User: The target is the DUF721 domain-containing protein from Roseateles.

Target sequence: MTTRYLPPRPKPAAPEPMDFGQAVSRHGTLAQLGQRLQASQRHLAVISVALPAGMRQFVQAGTLDDQGWTVVAHNAAIATKLRHMQPVLLRLLQEQGLLLEGELRIRVRQS

Starting nanobody, numbered sequentially along the chain: EVQLVESGGGVVQPGGSLRLSCVASRIISRLGTMAWYRQTPGNQRDWLATIFSDGFKRYADSVKGRFTVSRDNAKNTVYLQMNSLRPEDTALYYCRDLNTGYWGQGTLVTVSS

Computed backbone of the complex, before any changes:
Amino acid sequence: MTTRYLPPRPKPAAPEPMDFGQAVSRHGTLAQLGQRLQASQRHLAVISVALPAGMRQFVQAGTLDDQGWTVVAHNAAIATKLRHMQPVLLRLLQEQGLLLEGELRIRVRQS
Amino acid sequence: EVQLVESGGGVVQPGGSLRLSCVASRIISRLGTMAWYRQTPGNQRDWLATIFSDGFKRYADSVKGRFTVSRDNAKNTVYLQMNSLRPEDTALYYCRDLNTGYWGQGTLVTVSS
Repeated sequence: MTTRYLPPRPKPAAPEPMDFGQAVSRHGTLAQLGQRLQASQRHLAVISVALPAGMRQFVQAGTLDDQGWTVVAHNAAIATKLRHMQPVLLRLLQEQGLLLEGELRIRVRQS
Repeated sequence: EVQLVESGGGVVQPGGSLRLSCVASRIISRLGTMAWYRQTPGNQRDWLATIFSDGFKRYADSVKGRFTVSRDNAKNTVYLQMNSLRPEDTALYYCRDLNTGYWGQGTLVTVSS
């Protein structure tokens, strides 16, 4: 079976007055944000194995971007503990194919 | 007391299949992120696969396409379906709860003719 080239379809001139078109566009953008948030949460789940049980509630998933992943500490004391553990946390992520070329950033929650 | 129990290991011929189970019992009220590892004598445990609480899956390159991880949250169980088994897959297989860090006791898989 041969693959045939299909010319690009012209896009609709304007959105239909129906809510479905607008909802689909907005849903697509929310879906992309949701996927990025879920991926950040997966990074947190991976490093949680190294966190003491009492510490986990003070650590949140932060930004995941092309340069790396941010983990957010509730306060400076937690951030200091995370920085001391950073090589172990990075190794856990890399073990699962996460953050292979990116950095692990540690930030204190803005209050 | 052990909170994770692996089962389903055994002896199988090359090219065969096995399905491993990891049942979380007692204190764990809800499965979190779960992972499978294996270990041969004299070596560290090698990561194989992870299944996250949202169902997303990750695999080591050595098992991609042959192994499939899955979960049944109603039964607090994670599975590892192993297909196209090779002699080098012979190992002690462990599951691990990444939220608590707890390991199961392991189940032995032997692939030999």

All structures and binding outcomes here are computed predictions, and none has been tested by experiment.

What does G101Y do in the nanobody's CDR3?

Model: It is predicted to destabilize the complex. G101 only grazes target V49, and with tyrosine there is no reliable binding pose. The ring may be too bulky for this spot, or the loop may need glycine's flexibility. The starting design remains the parent sequence.

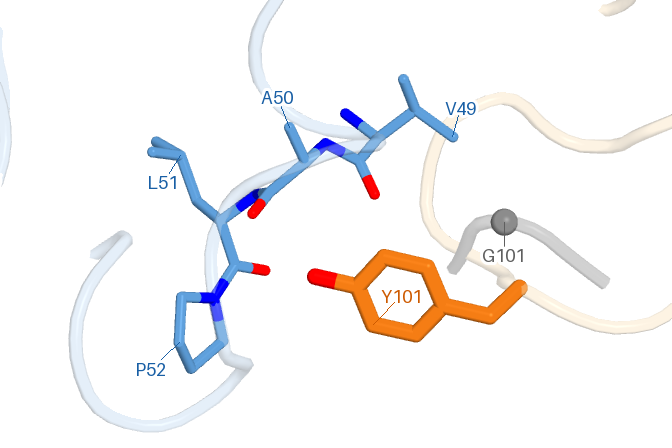
G101Y overlaid on the parent's pose near target V49 and P52, with the old side chain gray, the new one orange and target residues blue. Each close-up shows one of several predicted models, with close polar atoms joined by dashes; a bond that most other predictions lack is treated as absent in the text.

User: What about F56W in CDR2?

Model: Predicted affinity is about the same, so the substitution is not adopted. Tryptophan lies against target R42 as phenylalanine does, and either ring suits arginine's flat, charged end. Elsewhere, binder N99 loses its backbone hydrogen bond to target R56, at little apparent cost.

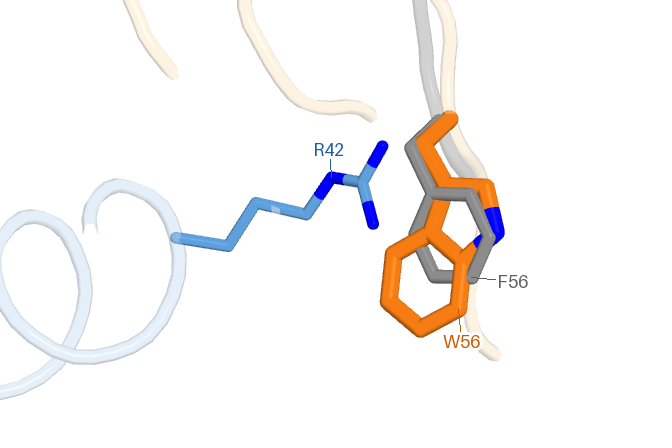
F56W beside target R42.

User: And T50I with D54A, both in CDR2?

Model: Predicted affinity decreases sharply, and the nanobody cannot be placed with confidence. In the parent, T50 hydrogen-bonds to target Q96 and D54 forms a salt bridge with target R42. Nonpolar side chains can do neither, though the pair cannot show which loss matters more.

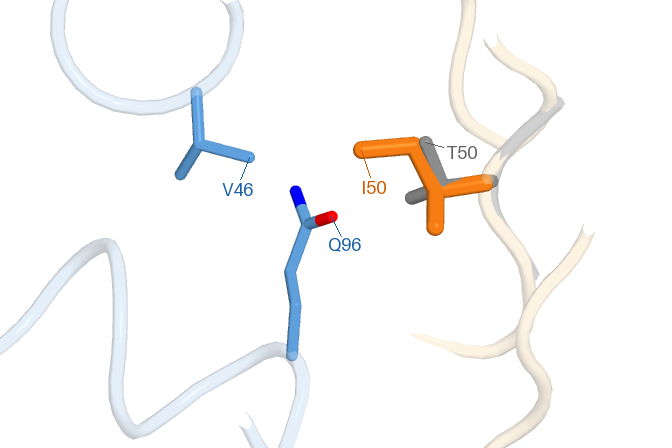
T50I superposed on the parent's pose, with target V46 and Q96.

User: How does F56R fare with L98P in CDR3?

Model: This design is a much poorer predicted binder, with no dependable pose. Arginine puts a positive charge where the ring rests on target R42, which may cause repulsion. Proline could also distort CDR3, where binder L98 brushes target A45, S48, V49 and Q96.

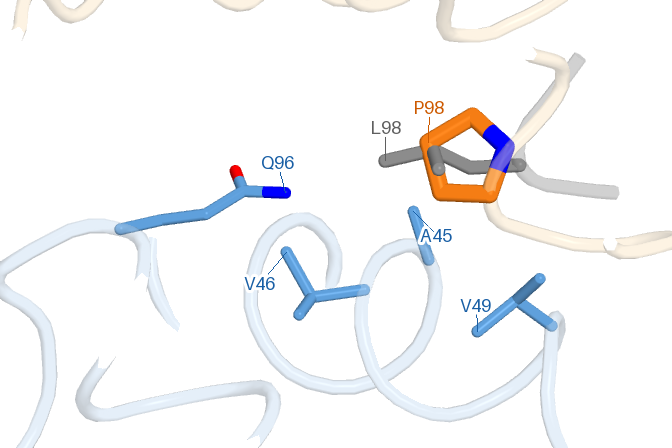
L98P set onto the parent's pose, near target A45, V46, V49 and Q96.

User: Suppose CDR2 takes T50H, F52L, D54Y and R58Y together.

Model: They are predicted to destabilize the complex severely, leaving its arrangement uncertain. Besides replacing T50 and D54, they remove F52, which packs against target R42 and V46, and R58, which hydrogen-bonds to the backbone of target Q96 and G97. No one substitution can be singled out.

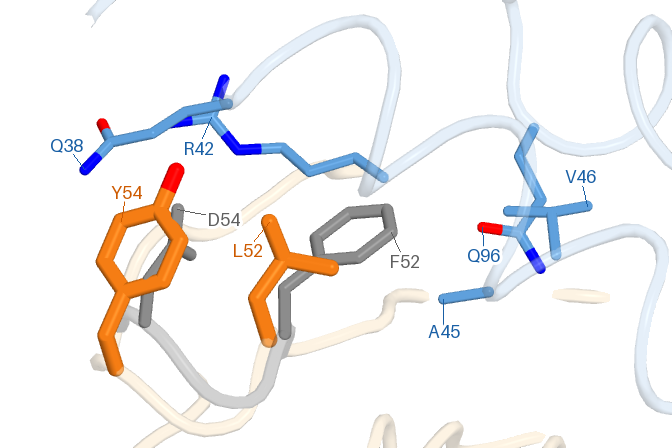
D54Y and F52L overlaid on the parent's pose, with target Q38, R42, V46 and Q96.

User: What happens with F56I and R58A?

Model: Predicted affinity falls a long way, and no convincing pose emerges. Isoleucine offers target R42 no aromatic face, while alanine's side chain cannot hydrogen-bond to the backbone of target Q96 and G97. Either could contribute.

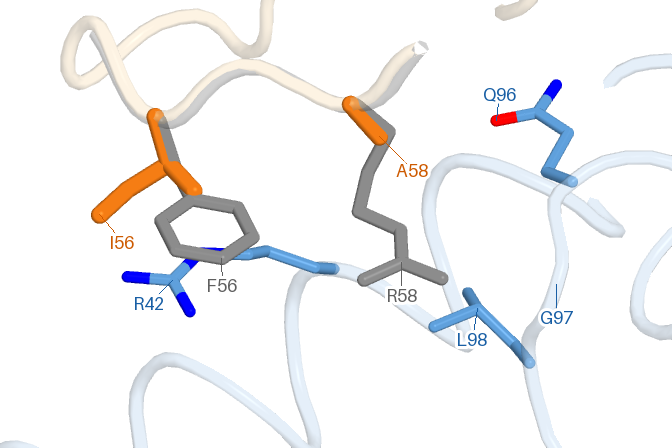
R58A and F56I on the parent's pose, near target R42, Q96 and G97.

User: And T33S in CDR1, along with F52R, F56K and L98R?

Model: The result is a far poorer predicted binder with no settled position. T33 has only a faint contact with target A45. The other substitutions bring positive charges toward target R42 and the nonpolar V46 and V49, a likely chemical mismatch.

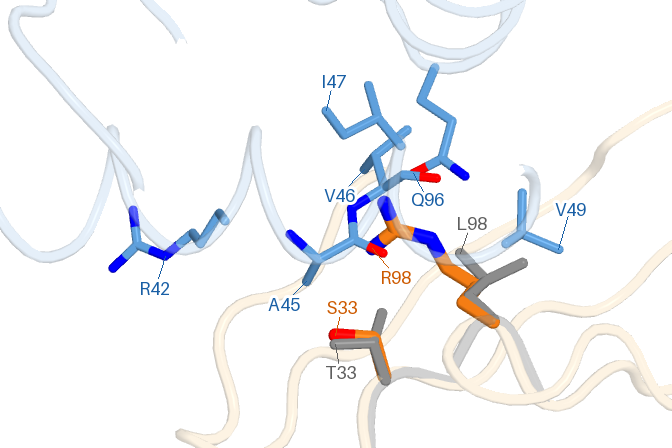
L98R and T33S superposed on the parent's pose, with target R42, A45, V46 and V49.

User: What about F56Y with N99T in CDR3?

Model: Predicted affinity is essentially unchanged, and the parent sequence stays. Tyrosine preserves the ring packing on target R42. T99 has no lasting target contact, which again suggests that the backbone hydrogen bond from N99 to target R56 is dispensable.

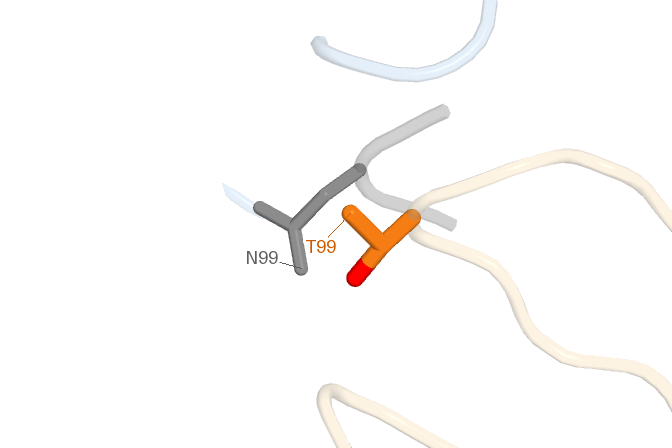
N99T, with no target residue near enough to be drawn.

User: How do T50E and F52Y do alongside R96I and L98H in CDR3?

Model: Together they are predicted to destabilize the complex greatly, and no pose is trustworthy. Glutamate is longer than the threonine that bonds to target Q96, and tyrosine adds a hydroxyl near target R42 and V46. Binder R96 and L98, both lightly touching target V49, change too, so the cause is unresolved.

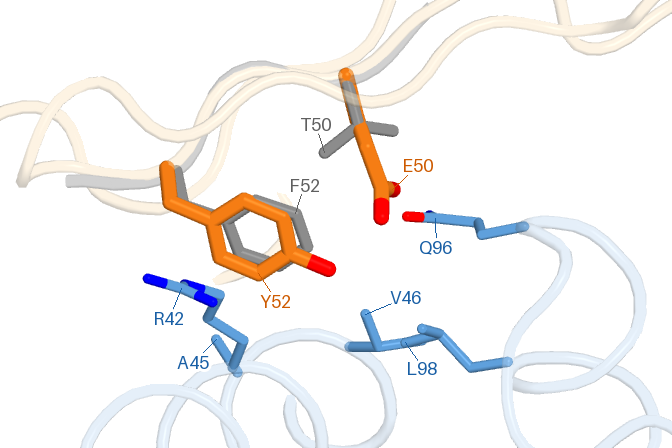
F52Y and T50E laid over the parent's pose, with target R42, V46 and Q96.

User: What follows from S53P in CDR2 with L98F?

Model: Predicted affinity increases, and this design becomes the parent sequence. Where leucine makes only glancing contacts, F98 packs against target V46, V49 and Q96, so the larger ring seems to fill this partly hydrophobic helical surface better. Binder R58 also gains packing on target G97. Neither serine nor proline at 53 holds a target contact, but proline might stiffen the loop, so the credit cannot be divided.

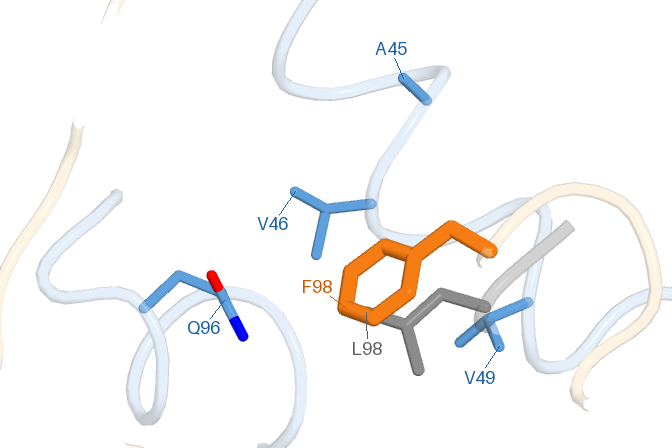
L98F among target A45, V46, V49 and Q96.

User: What does the nanobody's R96K do by itself?

Model: It makes a much poorer predicted binder, whose pose is unreliable. In the current parent, R96 packs on target V49. Lysine keeps the charge, so arginine's reach or flat guanidinium group probably matters, although this contact alone hardly explains so large a drop.

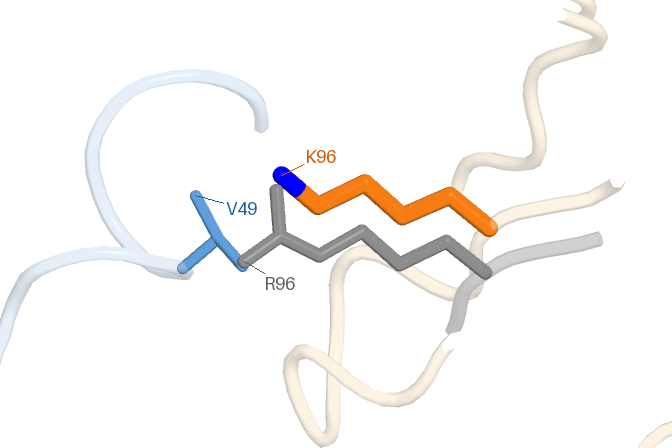
R96K next to target V49.

User: And F52Y, F56L, R96G and F98K in combination?

Model: Predicted affinity decreases steeply, with no credible pose. Glycine removes the side chain resting on target V49, lysine puts a charge at the valines that F98 covers, and leucine takes a ring away from target R42. F52's packing on target R42, A45 and V46 may suffer too.

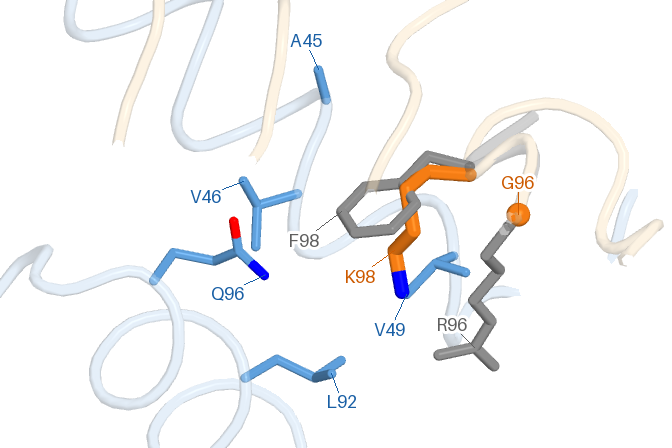
F98K and R96G overlaid on the parent's pose, near target V46, V49, L92 and Q96.

User: What about R58I alone?

Model: It is predicted to destabilize the complex strongly, and the binding mode becomes uncertain. Binder R58 packs on target G97 and hydrogen-bonds to the backbone of target Q96 and G97. Isoleucine is branched and nonpolar, so it probably leaves that backbone without a partner.

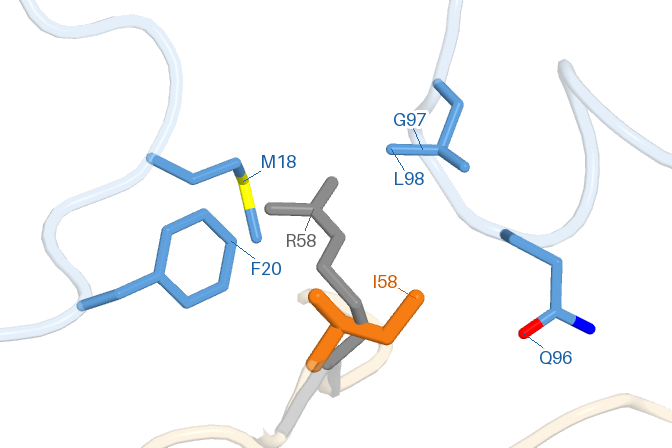
R58I on the parent's pose, with target Q96, G97 and L98.

User: How do K57I and Y59R in CDR2 fare with R96K and F98P?

Model: This is a far poorer predicted binder, lacking a well-defined pose. K57 and Y59 make no persistent target contacts, whereas proline removes the ring covering target V46, V49 and Q96. R96K is very costly even alone, so little can be inferred about the others.

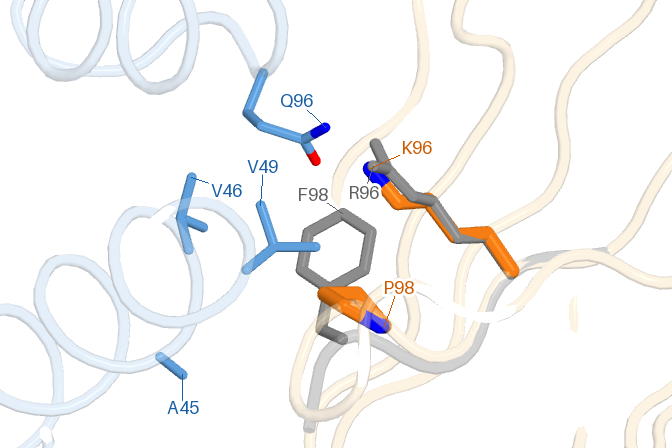
F98P and R96K superposed on the parent's pose, near target V46, V49 and Q96.

User: What about R58N alone?

Model: It is predicted to stabilize the complex and is carried into the parent sequence. Asparagine keeps the hydrogen bond to the backbone of target Q96 while giving up arginine's contacts with target G97. Binder F52 stops packing on target A45, but framework Y37 gains a hydrogen bond to target Q96. Given the isoleucine result, position 58 appears to need suitable hydrogen bonding rather than length or charge.

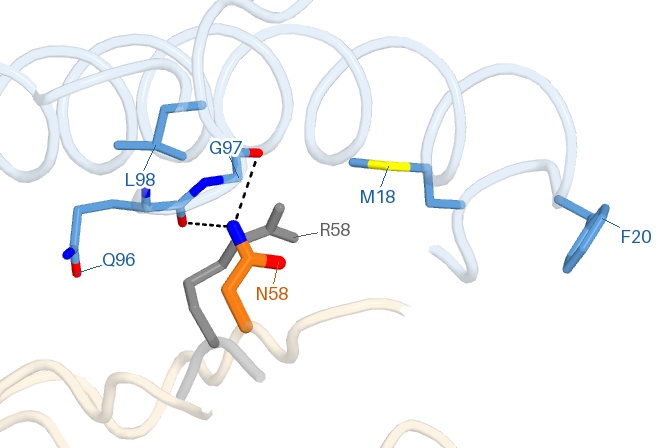
R58N beside target Q96, G97 and L98.

User: And R30S, T33V and M34V in CDR1, together with F56Y?

Model: This design is a better predicted binder and becomes the parent sequence. Valine at 33 turns a faint touch into packing on target A45, plausibly because a methyl suits alanine better than a hydroxyl does. Y56 stays against target R42, and positions 30 and 34 have no steady target contact before or after. Framework W47 gains a hydrogen bond to the backbone of target E95, and binder F98 now reaches target L92. The gain belongs to the set, since no substitution is isolated.

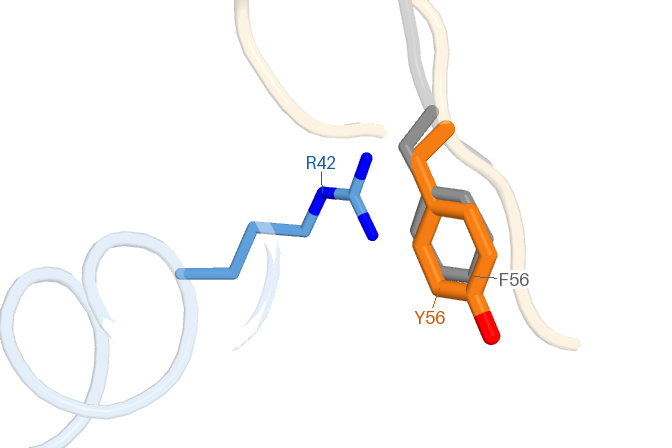
F56Y next to target R42.

User: What do T50V and N58T do?

Model: Predicted affinity drops markedly, and the model finds no firm pose. Valine has threonine's shape but lacks the hydroxyl that bonds to target Q96. Threonine at 58 is polar, yet may be too short to reach that residue's backbone as asparagine does.

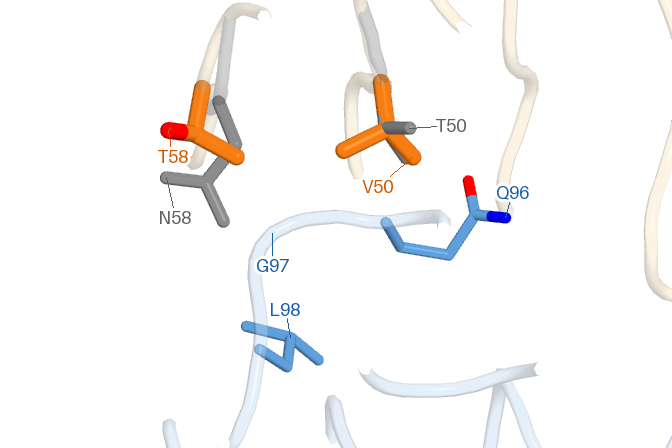
N58T and T50V laid over the parent's pose, with target Q96 and G97.

User: And T50A on its own?

Model: It is predicted to destabilize the complex substantially. The hydrogen bond to target Q96 disappears and the nanobody shifts, bringing A50 against target V88. Binder W47 loses both its bond to the backbone of target E95 and its packing on target G97. This suggests that threonine helps hold the whole interface in place.

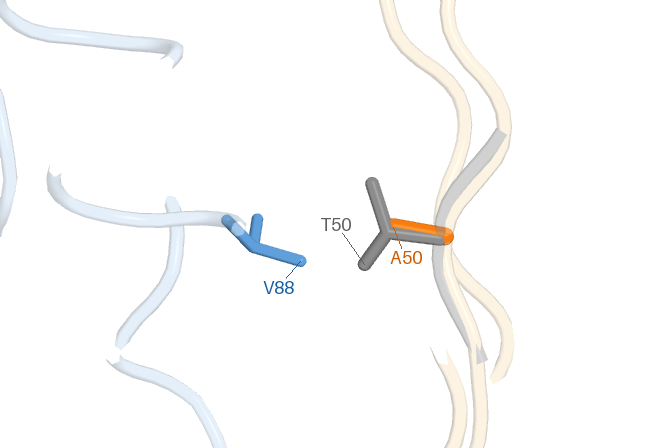
T50A near target V88, with the parent binder laid onto the new pose.

User: What about D54G with Y56M?

Model: The pair gives a much poorer predicted binder with no clear pose, so the parent sequence stands. Glycine gives up the salt bridge to target R42, and methionine replaces the ring against that same arginine. Their separate costs are unknown.

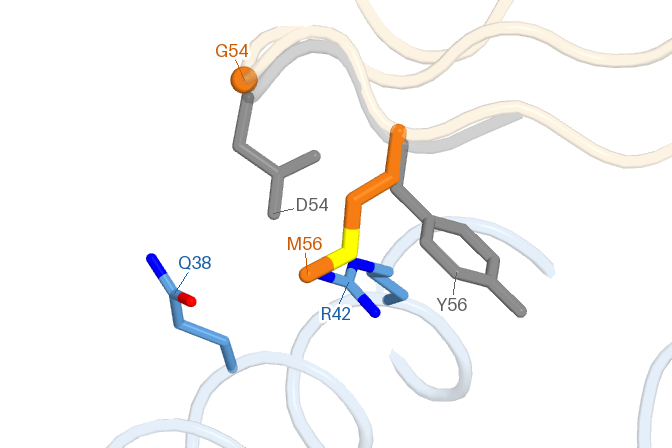
Y56M and D54G overlaid on the parent's pose, with target Q38 and R42.

User: Which design is best overall?

Model: The one carrying R30S, T33V, M34V, S53P, F56Y, R58N and L98F. It is a far better predicted binder than the starting nanobody, and its interface is modelled with confidence.

Its sequence: EVQLVESGGGVVQPGGSLRLSCVASRIISSLGVVAWYRQTPGNQRDWLATIFPDGYKNYADSVKGRFTVSRDNAKNTVYLQMNSLRPEDTALYYCRDFNTGYWGQGTLVTVSS

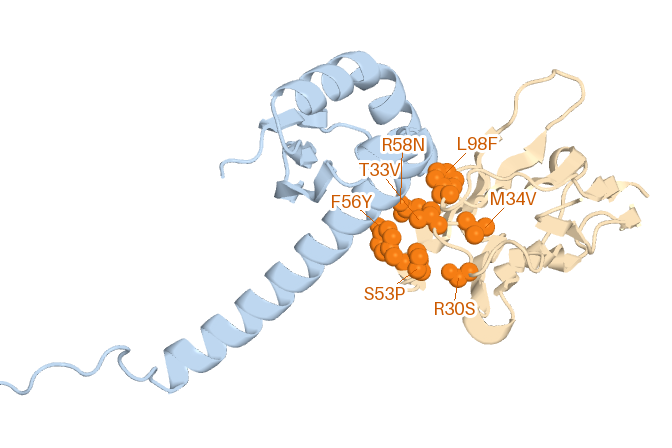
The whole final complex, with the target pale blue, the binder pale orange and side chains that differ from the start as orange spheres.

User: What does this target want from a binder?

Model: The predictions favor hydrogen-bonding partners around target Q96, supplied by binder Y37, W47, T50 and N58, with W47 also holding target E95 and G97. At target R42, they favor an acidic D54 flanked by F52 and an aromatic at 56, where phenylalanine, tyrosine and tryptophan all serve. Target A45, V46, V49 and L92 suit hydrophobic cover, from V33, F52 and F98.

They disfavor alanine at binder position 50, isoleucine at 58, lysine for R96 and tyrosine for G101, each costly alone. Removing D54, replacing the ring at 56 with a nonaromatic side chain, and putting a positive charge or proline at 98 also look best avoided, though that evidence comes only from combined substitutions.